Side-chain requirements of a minibinder for prefoldin subunit 1

The target was prefoldin subunit 1 from Euplotes crassus, modelled with the sequence: MATNPDPTKYVDKNEVMKCQKAYLIADKQVGLVHESVQLAKTALQKNEITKRELEALTDHKVYKAVGRMFVLSKGDLKADLEAHTKDIQDEMVKYDEMMKTYKDKRDKAYQDLQNLAK

The starting design was a 67-residue minibinder: SAADAADDAGVGYIIAPPGAEDDDDDDDDDGVRVIMFRKPSPRRARRIRRGLPRLPKKVRRALLRHL

Computed backbone of the complex, before any changes:
Amino acid sequence: MATNPDPTKYVDKNEVMKCQKAYLIADKQVGLVHESVQLAKTALQKNEITKRELEALTDHKVYKAVGRMFVLSKGDLKADLEAHTKDIQDEMVKYDEMMKTYKDKRDKAYQDLQNLAK
Amino acid sequence: SAADAADDAGVGYIIAPPGAEDDDDDDDDDGVRVIMFRKPSPRRARRIRRGLPRLPKKVRRALLRHL
Repeated sequence: MATNPDPTKYVDKNEVMKCQKAYLIADKQVGLVHESVQLAKTALQKNEITKRELEALTDHKVYKAVGRMFVLSKGDLKADLEAHTKDIQDEMVKYDEMMKTYKDKRDKAYQDLQNLAK
Repeated sequence: SAADAADDAGVGYIIAPPGAEDDDDDDDDDGVRVIMFRKPSPRRARRIRRGLPRLPKKVRRALLRHL
């Protein structure tokens, strides 16, 4: 008994389900990376604002928590703000690469689903 | 102890206006800012709490809000 009556109309349901799952996984990954990018942008803005305020607050004392001790260190705060900014910028380069990868996977899964539906 | 050293890595900063070292009954923490680059672990938070009596009252109150 033939189980493949017309090659142009045959739909492999297992392959469709695999592509649907691949699409959903990639789409979720795109969303998670997008959220991470938005949080990183917010953190960069907060760091810039804090850096400018620190430069303007000449009469304030800055304490750094070290273990159970607290020491005065305005310079260390500025350096840590700059280092934190650099770390976020490096993460955003990584997120850009991840975004491209996951979007490509999502687009491929979408194309495969369209091709299987023909 | 290696875990303690890594736990210290996320430590924050406290920016206090002049006069924050004054100890009076009507102190609030206006003008005191706390900057945490990451949320402290429960162990780190407990160690910070143990150091609180060494801090001016305004600074202590502000830091407690972030723990």

The site comprised a target strand (Lys61 to Ala65), the following turn through to Phe70, and the neighbouring helices. The binder's first strand paired with the target strand through backbone hydrogen bonds, joining binder Gly12, Ile14 and Ala16 to target Ala65, Tyr63 and Lys61, respectively. Binder Tyr13 and Phe37 rested against the target helix bearing Leu77 and Asp80, while the binder's first helix approached target Arg68.

All structures and binding outcomes here are predictions drawn from modelled interfaces, and none was measured. Each step edited the template, meaning the best design up to that point.

1. Gly31Asn and Arg54Gln together strengthened predicted binding and were carried forward. Binder Arg54, in the first helix, had lain close to the like charge of target Arg68, whereas neutral glutamine hydrogen-bonded to that residue's backbone. Binder loop position 31 made no lasting contact in either form. Relief of repulsion is a plausible explanation, although the edits were not tested separately.

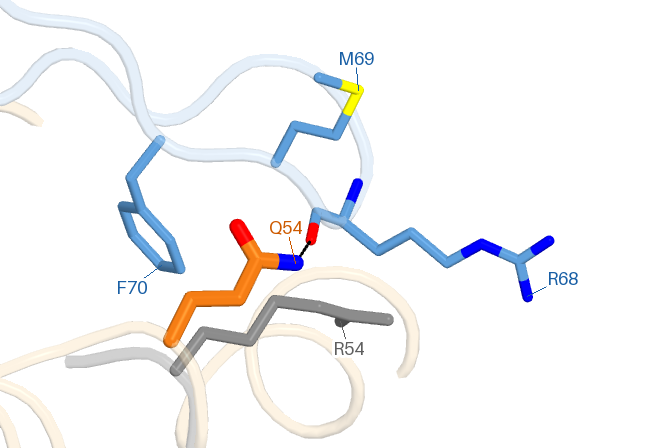
Arg54Gln beside target Arg68, Met69 and Phe70, with the old side chain in gray, the new one in orange and target residues in blue. Each close-up shows one of several predicted models, with close polar atoms joined by dashes; a bond that most other predictions lack is treated as absent in the text.

2. With Ile15Glu, Arg33Tyr, Arg47Leu and Pro56Val, computed binding went down sharply, and no reliable complex emerged. In the template, binder Ile15 lay against target His60 and Leu77, and binder Arg33 formed a salt bridge with target Glu53. Binder Arg47 met target Gly67, while binder Pro56 grazed target Tyr63. Placing a carboxylate against leucine and removing a salt bridge could both have been costly.

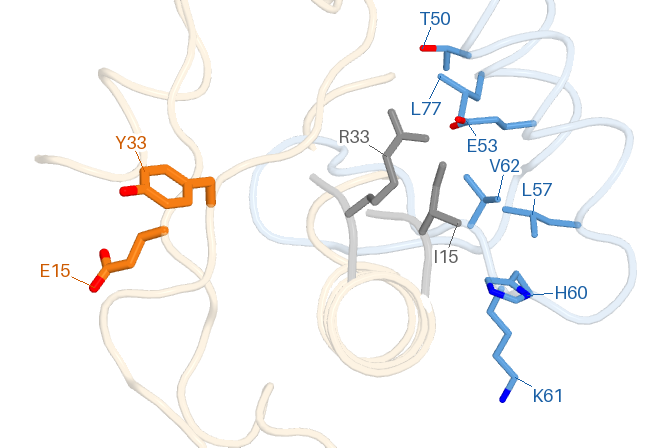
Arg33Tyr and Ile15Glu, overlaid on the template's pose, near target Glu53, His60 and Leu77.

3. Gly12Ala was predicted to stabilize the complex and entered the template. This strand residue kept its backbone hydrogen bond to target Ala65. Elsewhere, binder Pro56 settled against target Tyr63, and binder Arg44 lost its bond to the target Ala65 backbone. The methyl group added no contact of its own, so it may have acted by making the strand less flexible.

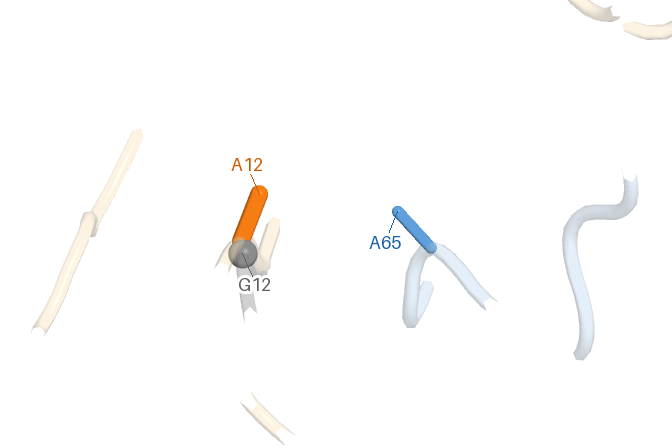
Gly12Ala opposite target Ala65.

4. The variant carrying Ala2Pro and Phe37Pro greatly underperformed in silico. Binder position 2 had no stable target partner. Binder Phe37, in a loop, had covered target Leu77, Asp80, Leu81 and His84; proline still touched the first three, and its backbone hydrogen-bonded to His84. The smaller ring may have covered this helical surface less well in this arrangement, but the contacts do not establish a cause.

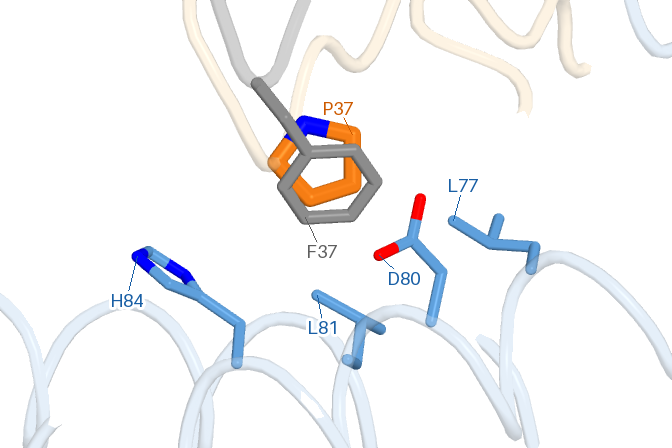
Phe37Pro against target Leu77, Asp80, Leu81 and His84.

5. Ala12Ile, Ala16Pro, Pro18Ala and Gly51Ala made predicted binding much weaker and left the binder's placement uncertain. Binder Ala12 and Ala16 had paired with the target strand, binder Pro18 had touched target Asp59 and His60, and binder Gly51 had skimmed target Arg68 and Phe70. Proline lacks an amide hydrogen, so at position 16 it could have disrupted pairing with target Lys61. Branched isoleucine may also have crowded position 12.

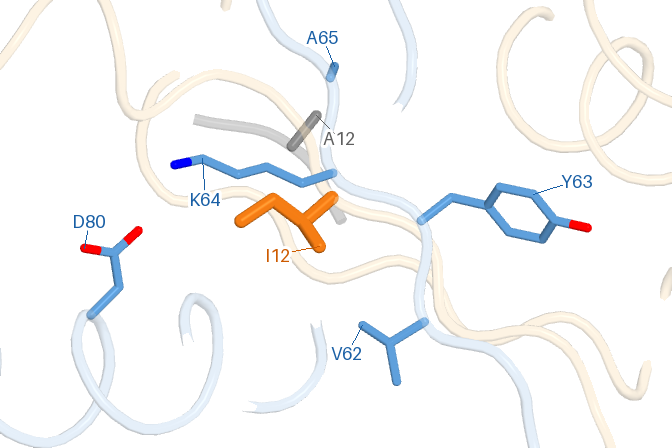
Ala12Ile, overlaid on the template's pose, near target Tyr63, Lys64 and Ala65.

6. Ala16Trp with Leu52Tyr was predicted to destabilize the complex severely, and the model gave no dependable arrangement. Binder Ala16 had bonded to target Lys61 through its backbone, while binder Leu52, in the first helix, had only brushed target Phe70. Either aromatic replacement might have demanded more room than was available.

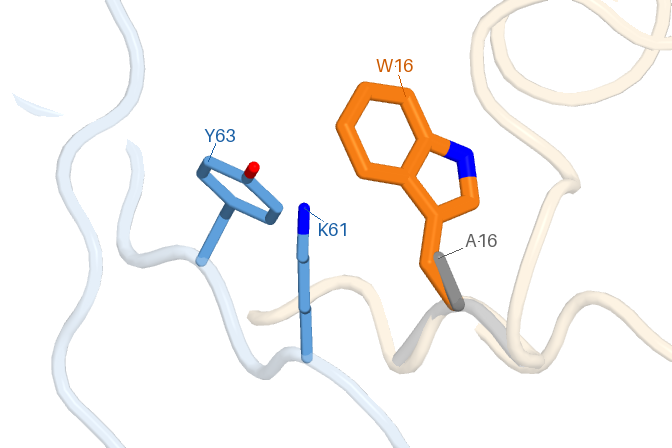
Ala16Trp beside target Lys61 and Tyr63.

7. A variant combining Tyr13Leu, Ala16Leu, Pro18Leu and Ile48Phe was predicted to bind far worse and could not be positioned with confidence. Binder Tyr13 had nestled against target Lys64 and Leu77 while hydrogen-bonding to target Asp80 and the Asp76 backbone, bonds that a leucine side chain cannot supply. The other edits altered residues facing target Lys61, Asp59 and Ala65, so the loss cannot be assigned to tyrosine's removal alone.

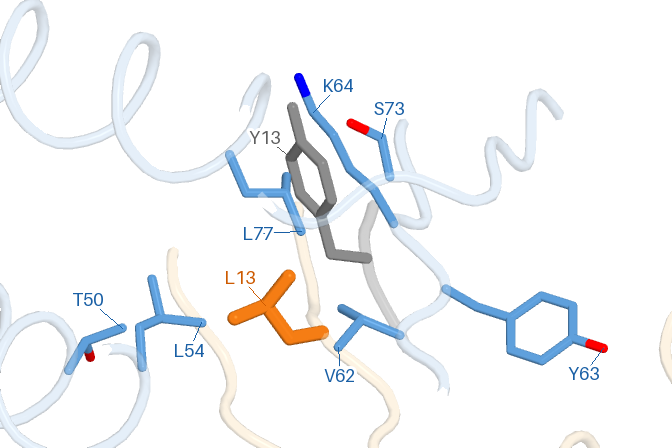
Tyr13Leu among target Val62, Lys64 and Leu77.

8. After Pro18Met and Leu55Val, computed binding fell steeply. Binder Met18 preserved the loop's contacts with target Asp59 and His60 and added a backbone bond to Asp59. Binder position 55 exchanged target Tyr63 and Phe70 for Met69. The binder also moved, drawing its Tyr13 away from target Asp76 and its Ile14 from target Phe70, a rearrangement that may have outweighed the new bond.

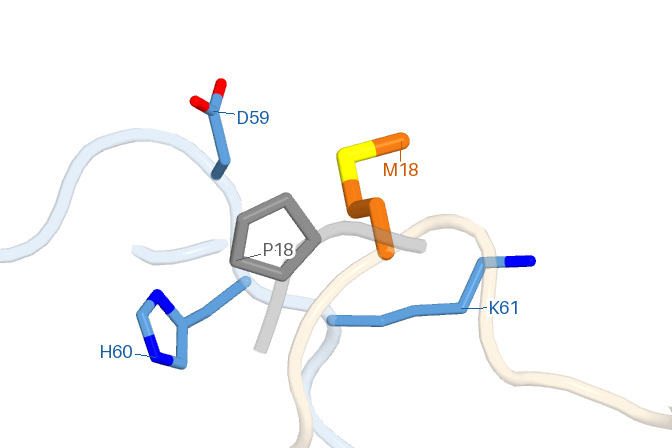
Pro18Met beside target Asp59, His60 and Lys61.

9. Phe37Pro alone gave much weaker predicted binding, with no trustworthy model of the complex. This template evidently depended on phenylalanine, probably for the broad surface it laid over target Leu77, Asp80, Leu81 and His84. Proline's constraint on the loop backbone may have contributed too.

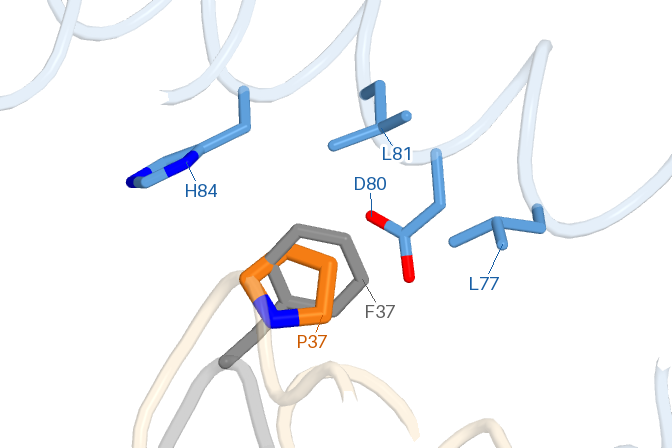
Phe37Pro facing target Leu77, Asp80, Leu81 and His84.

10. Phe37Leu with Gln54Ser underperformed the template in silico. Binder Leu37 touched target Asp80 and bonded to His84 through its backbone, but no longer reached Leu77 or Leu81. Binder Ser54 lost glutamine's hydrogen bonds to the target backbone at Arg68 and Phe70. Both replacements appeared too short to preserve the earlier contacts, and either could have mattered.

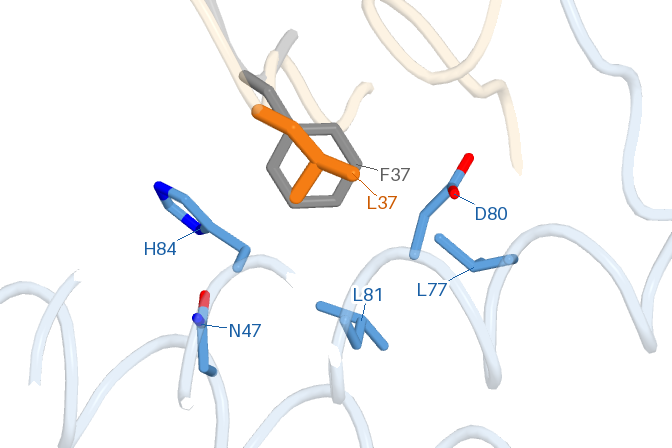
Phe37Leu near target Leu77, Asp80, Leu81 and His84.

11. Ile48Ala was predicted to bind worse. Isoleucine had extended from the binder's first helix to target Ala65, whereas alanine made only glancing contact with target Gly67, Arg68 and Phe70. Binder Gln54 also lost its bonds to the target backbone, suggesting that the larger hydrophobic residue had helped to seat the helix.

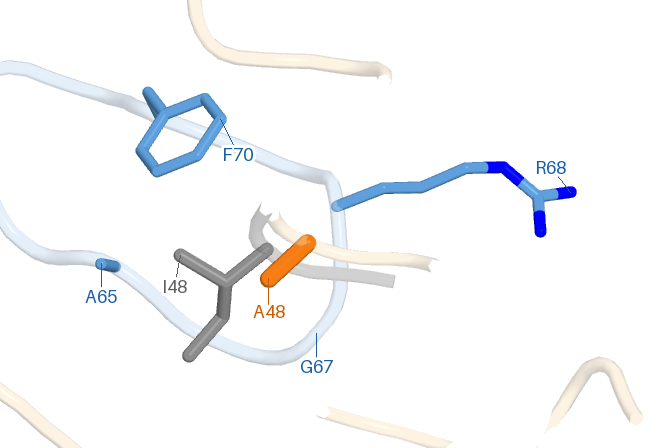
Ile48Ala near target Ala65, Gly67, Arg68 and Phe70.

12. Ala16Ser and Leu52Tyr sent computed binding far down, leaving no credible bound structure. Serine is small and could in principle have preserved the backbone bond to target Lys61. Since step 6 shared Leu52Tyr, suspicion falls on a bulky polar ring near target Phe70, although binder position 16 might equally have required alanine.

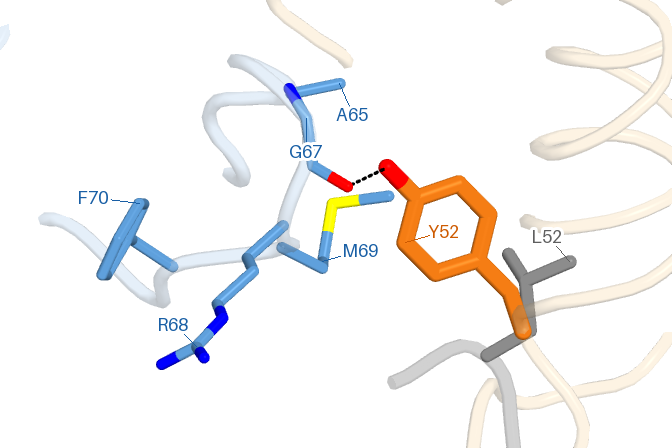
Leu52Tyr near target Ala65, Arg68, Met69 and Phe70.

13. Ala2Pro with Val59Ala outperformed the template in silico, and both edits were kept. Binder position 2 still had no persistent partner, while shortening binder residue 59, in the second helix, removed a contact with target Tyr63. Binder Pro18 also parted from target His60. These contacts do not explain the gain.

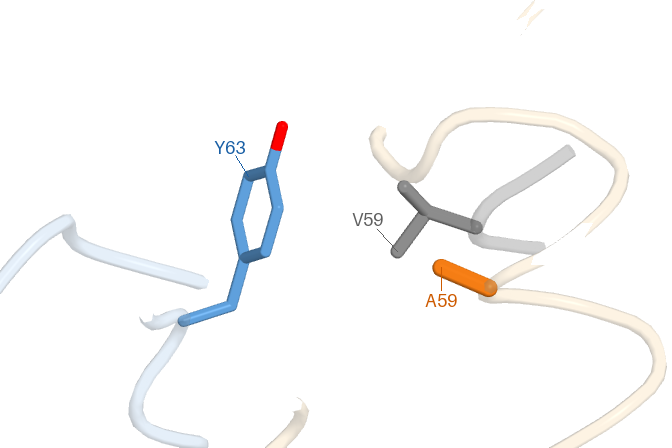
Val59Ala beside target Tyr63.

14. Asn31Gly, Phe37Pro, Arg44Gln and Gly51Ser were together predicted to stabilize the complex, giving a new template with glycine restored at position 31. Where glycine had scarcely reached the target, binder Ser51 fitted against target Ala65 and Arg68 and hydrogen-bonded to the backbone of Val66, Gly67 and Arg68. Binder Pro37 touched only target His84, and binder positions 31 and 44 remained unengaged. The binder shifted, bringing its Val11 onto target Lys64 and Val66 and its Tyr13 from target Asp76 to Leu72. Anchoring by serine may have supported an arrangement that suited the previously unfavourable proline, but no edit was isolated.

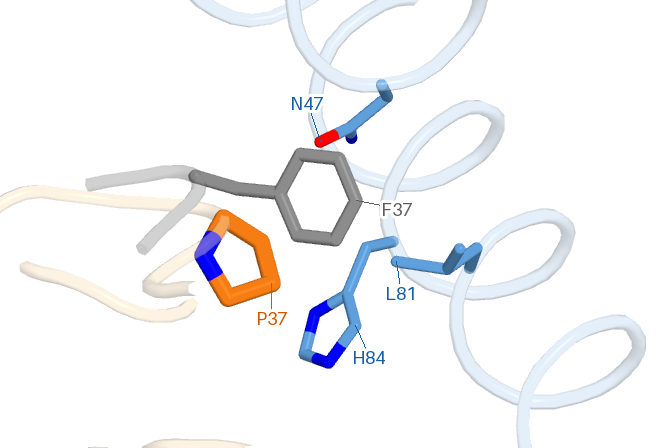
Phe37Pro near target Asn47, Leu81 and His84, with the earlier binder overlaid on the variant's pose.

15. Ala12Leu weakened predicted binding greatly. Leucine kept the backbone bond to target Ala65 and added side-chain contacts with Ala65 and Phe70. However, the binder moved, and its Val11 left target Lys64 and Val66 as its Tyr13 left target Leu72. The extra bulk seems to have displaced the strand from a better fit.

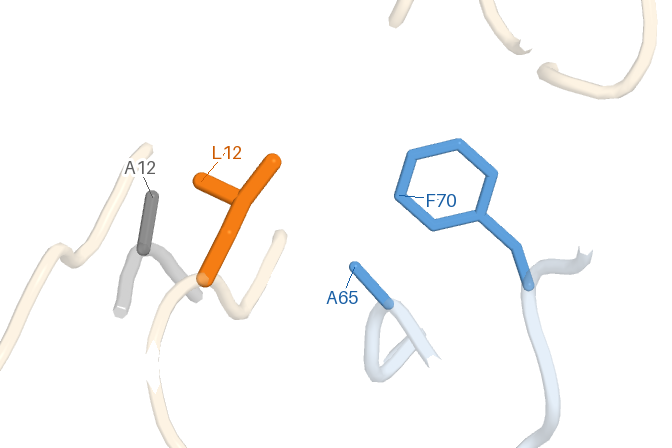
Ala12Leu beside target Ala65 and Phe70.

16. Pro56Ser was predicted to destabilize the complex substantially. The binder's loop proline had leaned on target Tyr63, whereas serine found no regular partner. As the binder repositioned, its Ile14 also lost Tyr63 and its Tyr13 lost target His84. Proline probably supplied both a nonpolar face for the aromatic ring and rigidity for the loop.

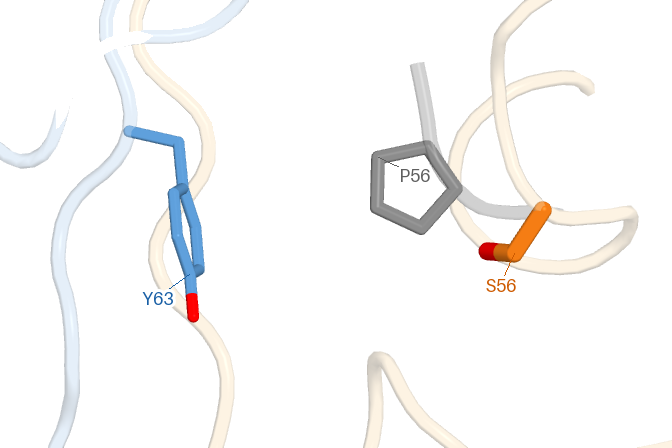
Pro56Ser beside target Tyr63.

17. With Ser51Ala and Gln54Ile, the design was predicted to bind far worse, and its position on the target was unresolved. Binder Ser51 had bonded to the target backbone from Val66 to Arg68, and binder Gln54 to that of Met69. Neither nonpolar side chain could form such bonds, consistent with a need for polar groups on this helix face.

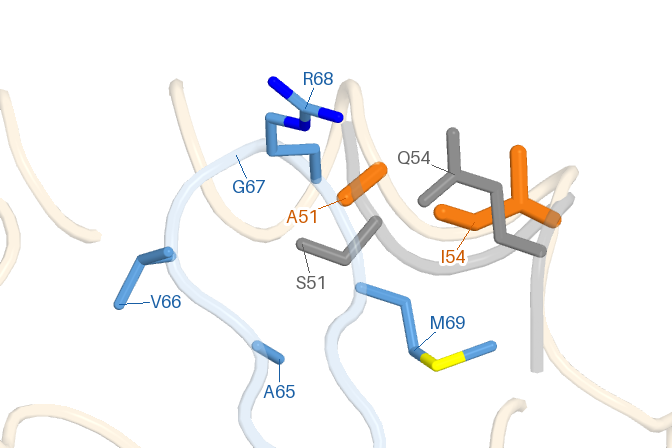
Ser51Ala and Gln54Ile, overlaid on the template's pose, along target Ala65 to Met69.

18. Leu55Met left computed binding essentially unchanged, and the template retained leucine. Methionine in this binder loop kept the contact with target Met69 but gave up Tyr63. A hydrophobic residue of similar size apparently sufficed.

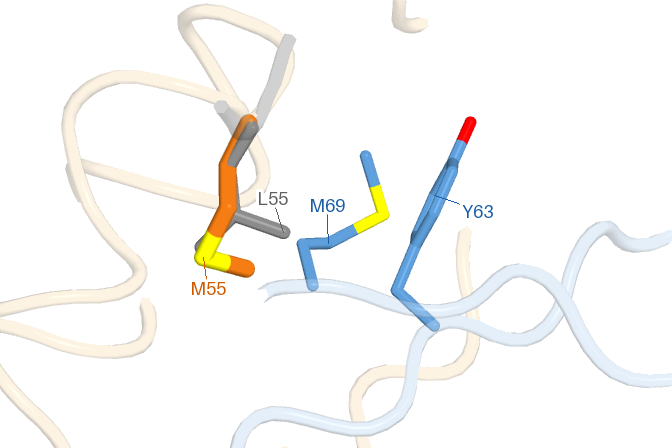
Leu55Met near target Tyr63 and Met69.

19. Pro37Leu underperformed in silico by a wide margin. The binder residue traded target His84 for Asp80, and the accompanying shift separated binder Val11 from target Lys64 and Val66, and binder Tyr13 from target Leu72. In this template, proline may have held the loop in a shape compatible with those contacts.

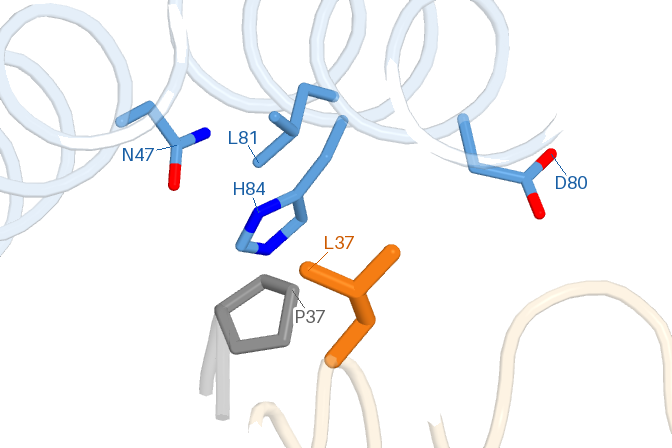
Pro37Leu near target Asn47, Asp80, Leu81 and His84.

The best design was that of step 14, with much stronger predicted binding than the start and a confidently modelled interface. It carried Ala2Pro, Gly12Ala, Phe37Pro, Arg44Gln, Gly51Ser, Arg54Gln and Val59Ala, giving the sequence: SPADAADDAGVAYIIAPPGAEDDDDDDDDDGVRVIMPRKPSPRQARRIRRSLPQLPKKARRALLRHL

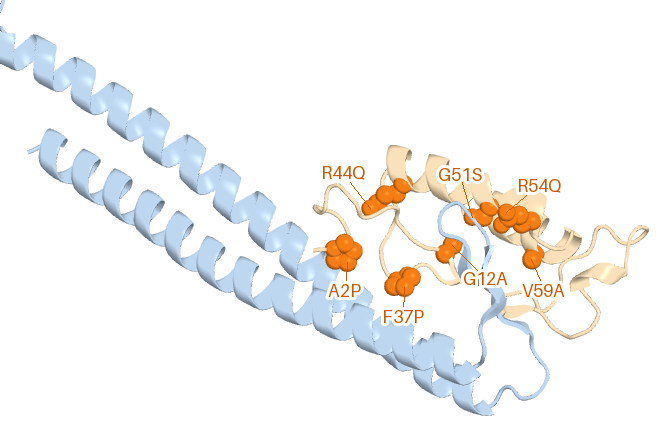
The final complex, with the target in pale blue, the binder in pale orange and side chains that differ from the start as orange spheres.

Overall, the predictions favoured a binder strand whose positions 12, 14 and 16 paired with target Ala65, Tyr63 and Lys61. Alanine was preferred to both glycine and leucine at position 12. Every variant replacing binder Ala16 fared poorly, though always alongside other edits. In the best model, binder Tyr13 offered a ring to target Leu72 and Leu77 and hydrogen bonds to Asp80 and His84, while binder Ile14 and Ile15 supplied nonpolar surface. Binder Glu21, Arg33 and Arg38 formed salt bridges with target Lys61, Glu53 and Glu91, none of them tested individually.

Around the target's turn, the predictions favoured neutral hydrogen-bonding residues on the binder, a small serine at 51 and a longer glutamine at 54, supported by isoleucine at 48, leucine or methionine at 55 and proline at 56. Binder position 37 depended on context: phenylalanine was preferred before the binder shifted and proline to leucine afterwards. The computed outcomes argued against bulk at binder position 12 and, less directly, against tyrosine at 52, an acid at 15, a positive charge facing target Arg68, and nonpolar residues at 51 and 54 together.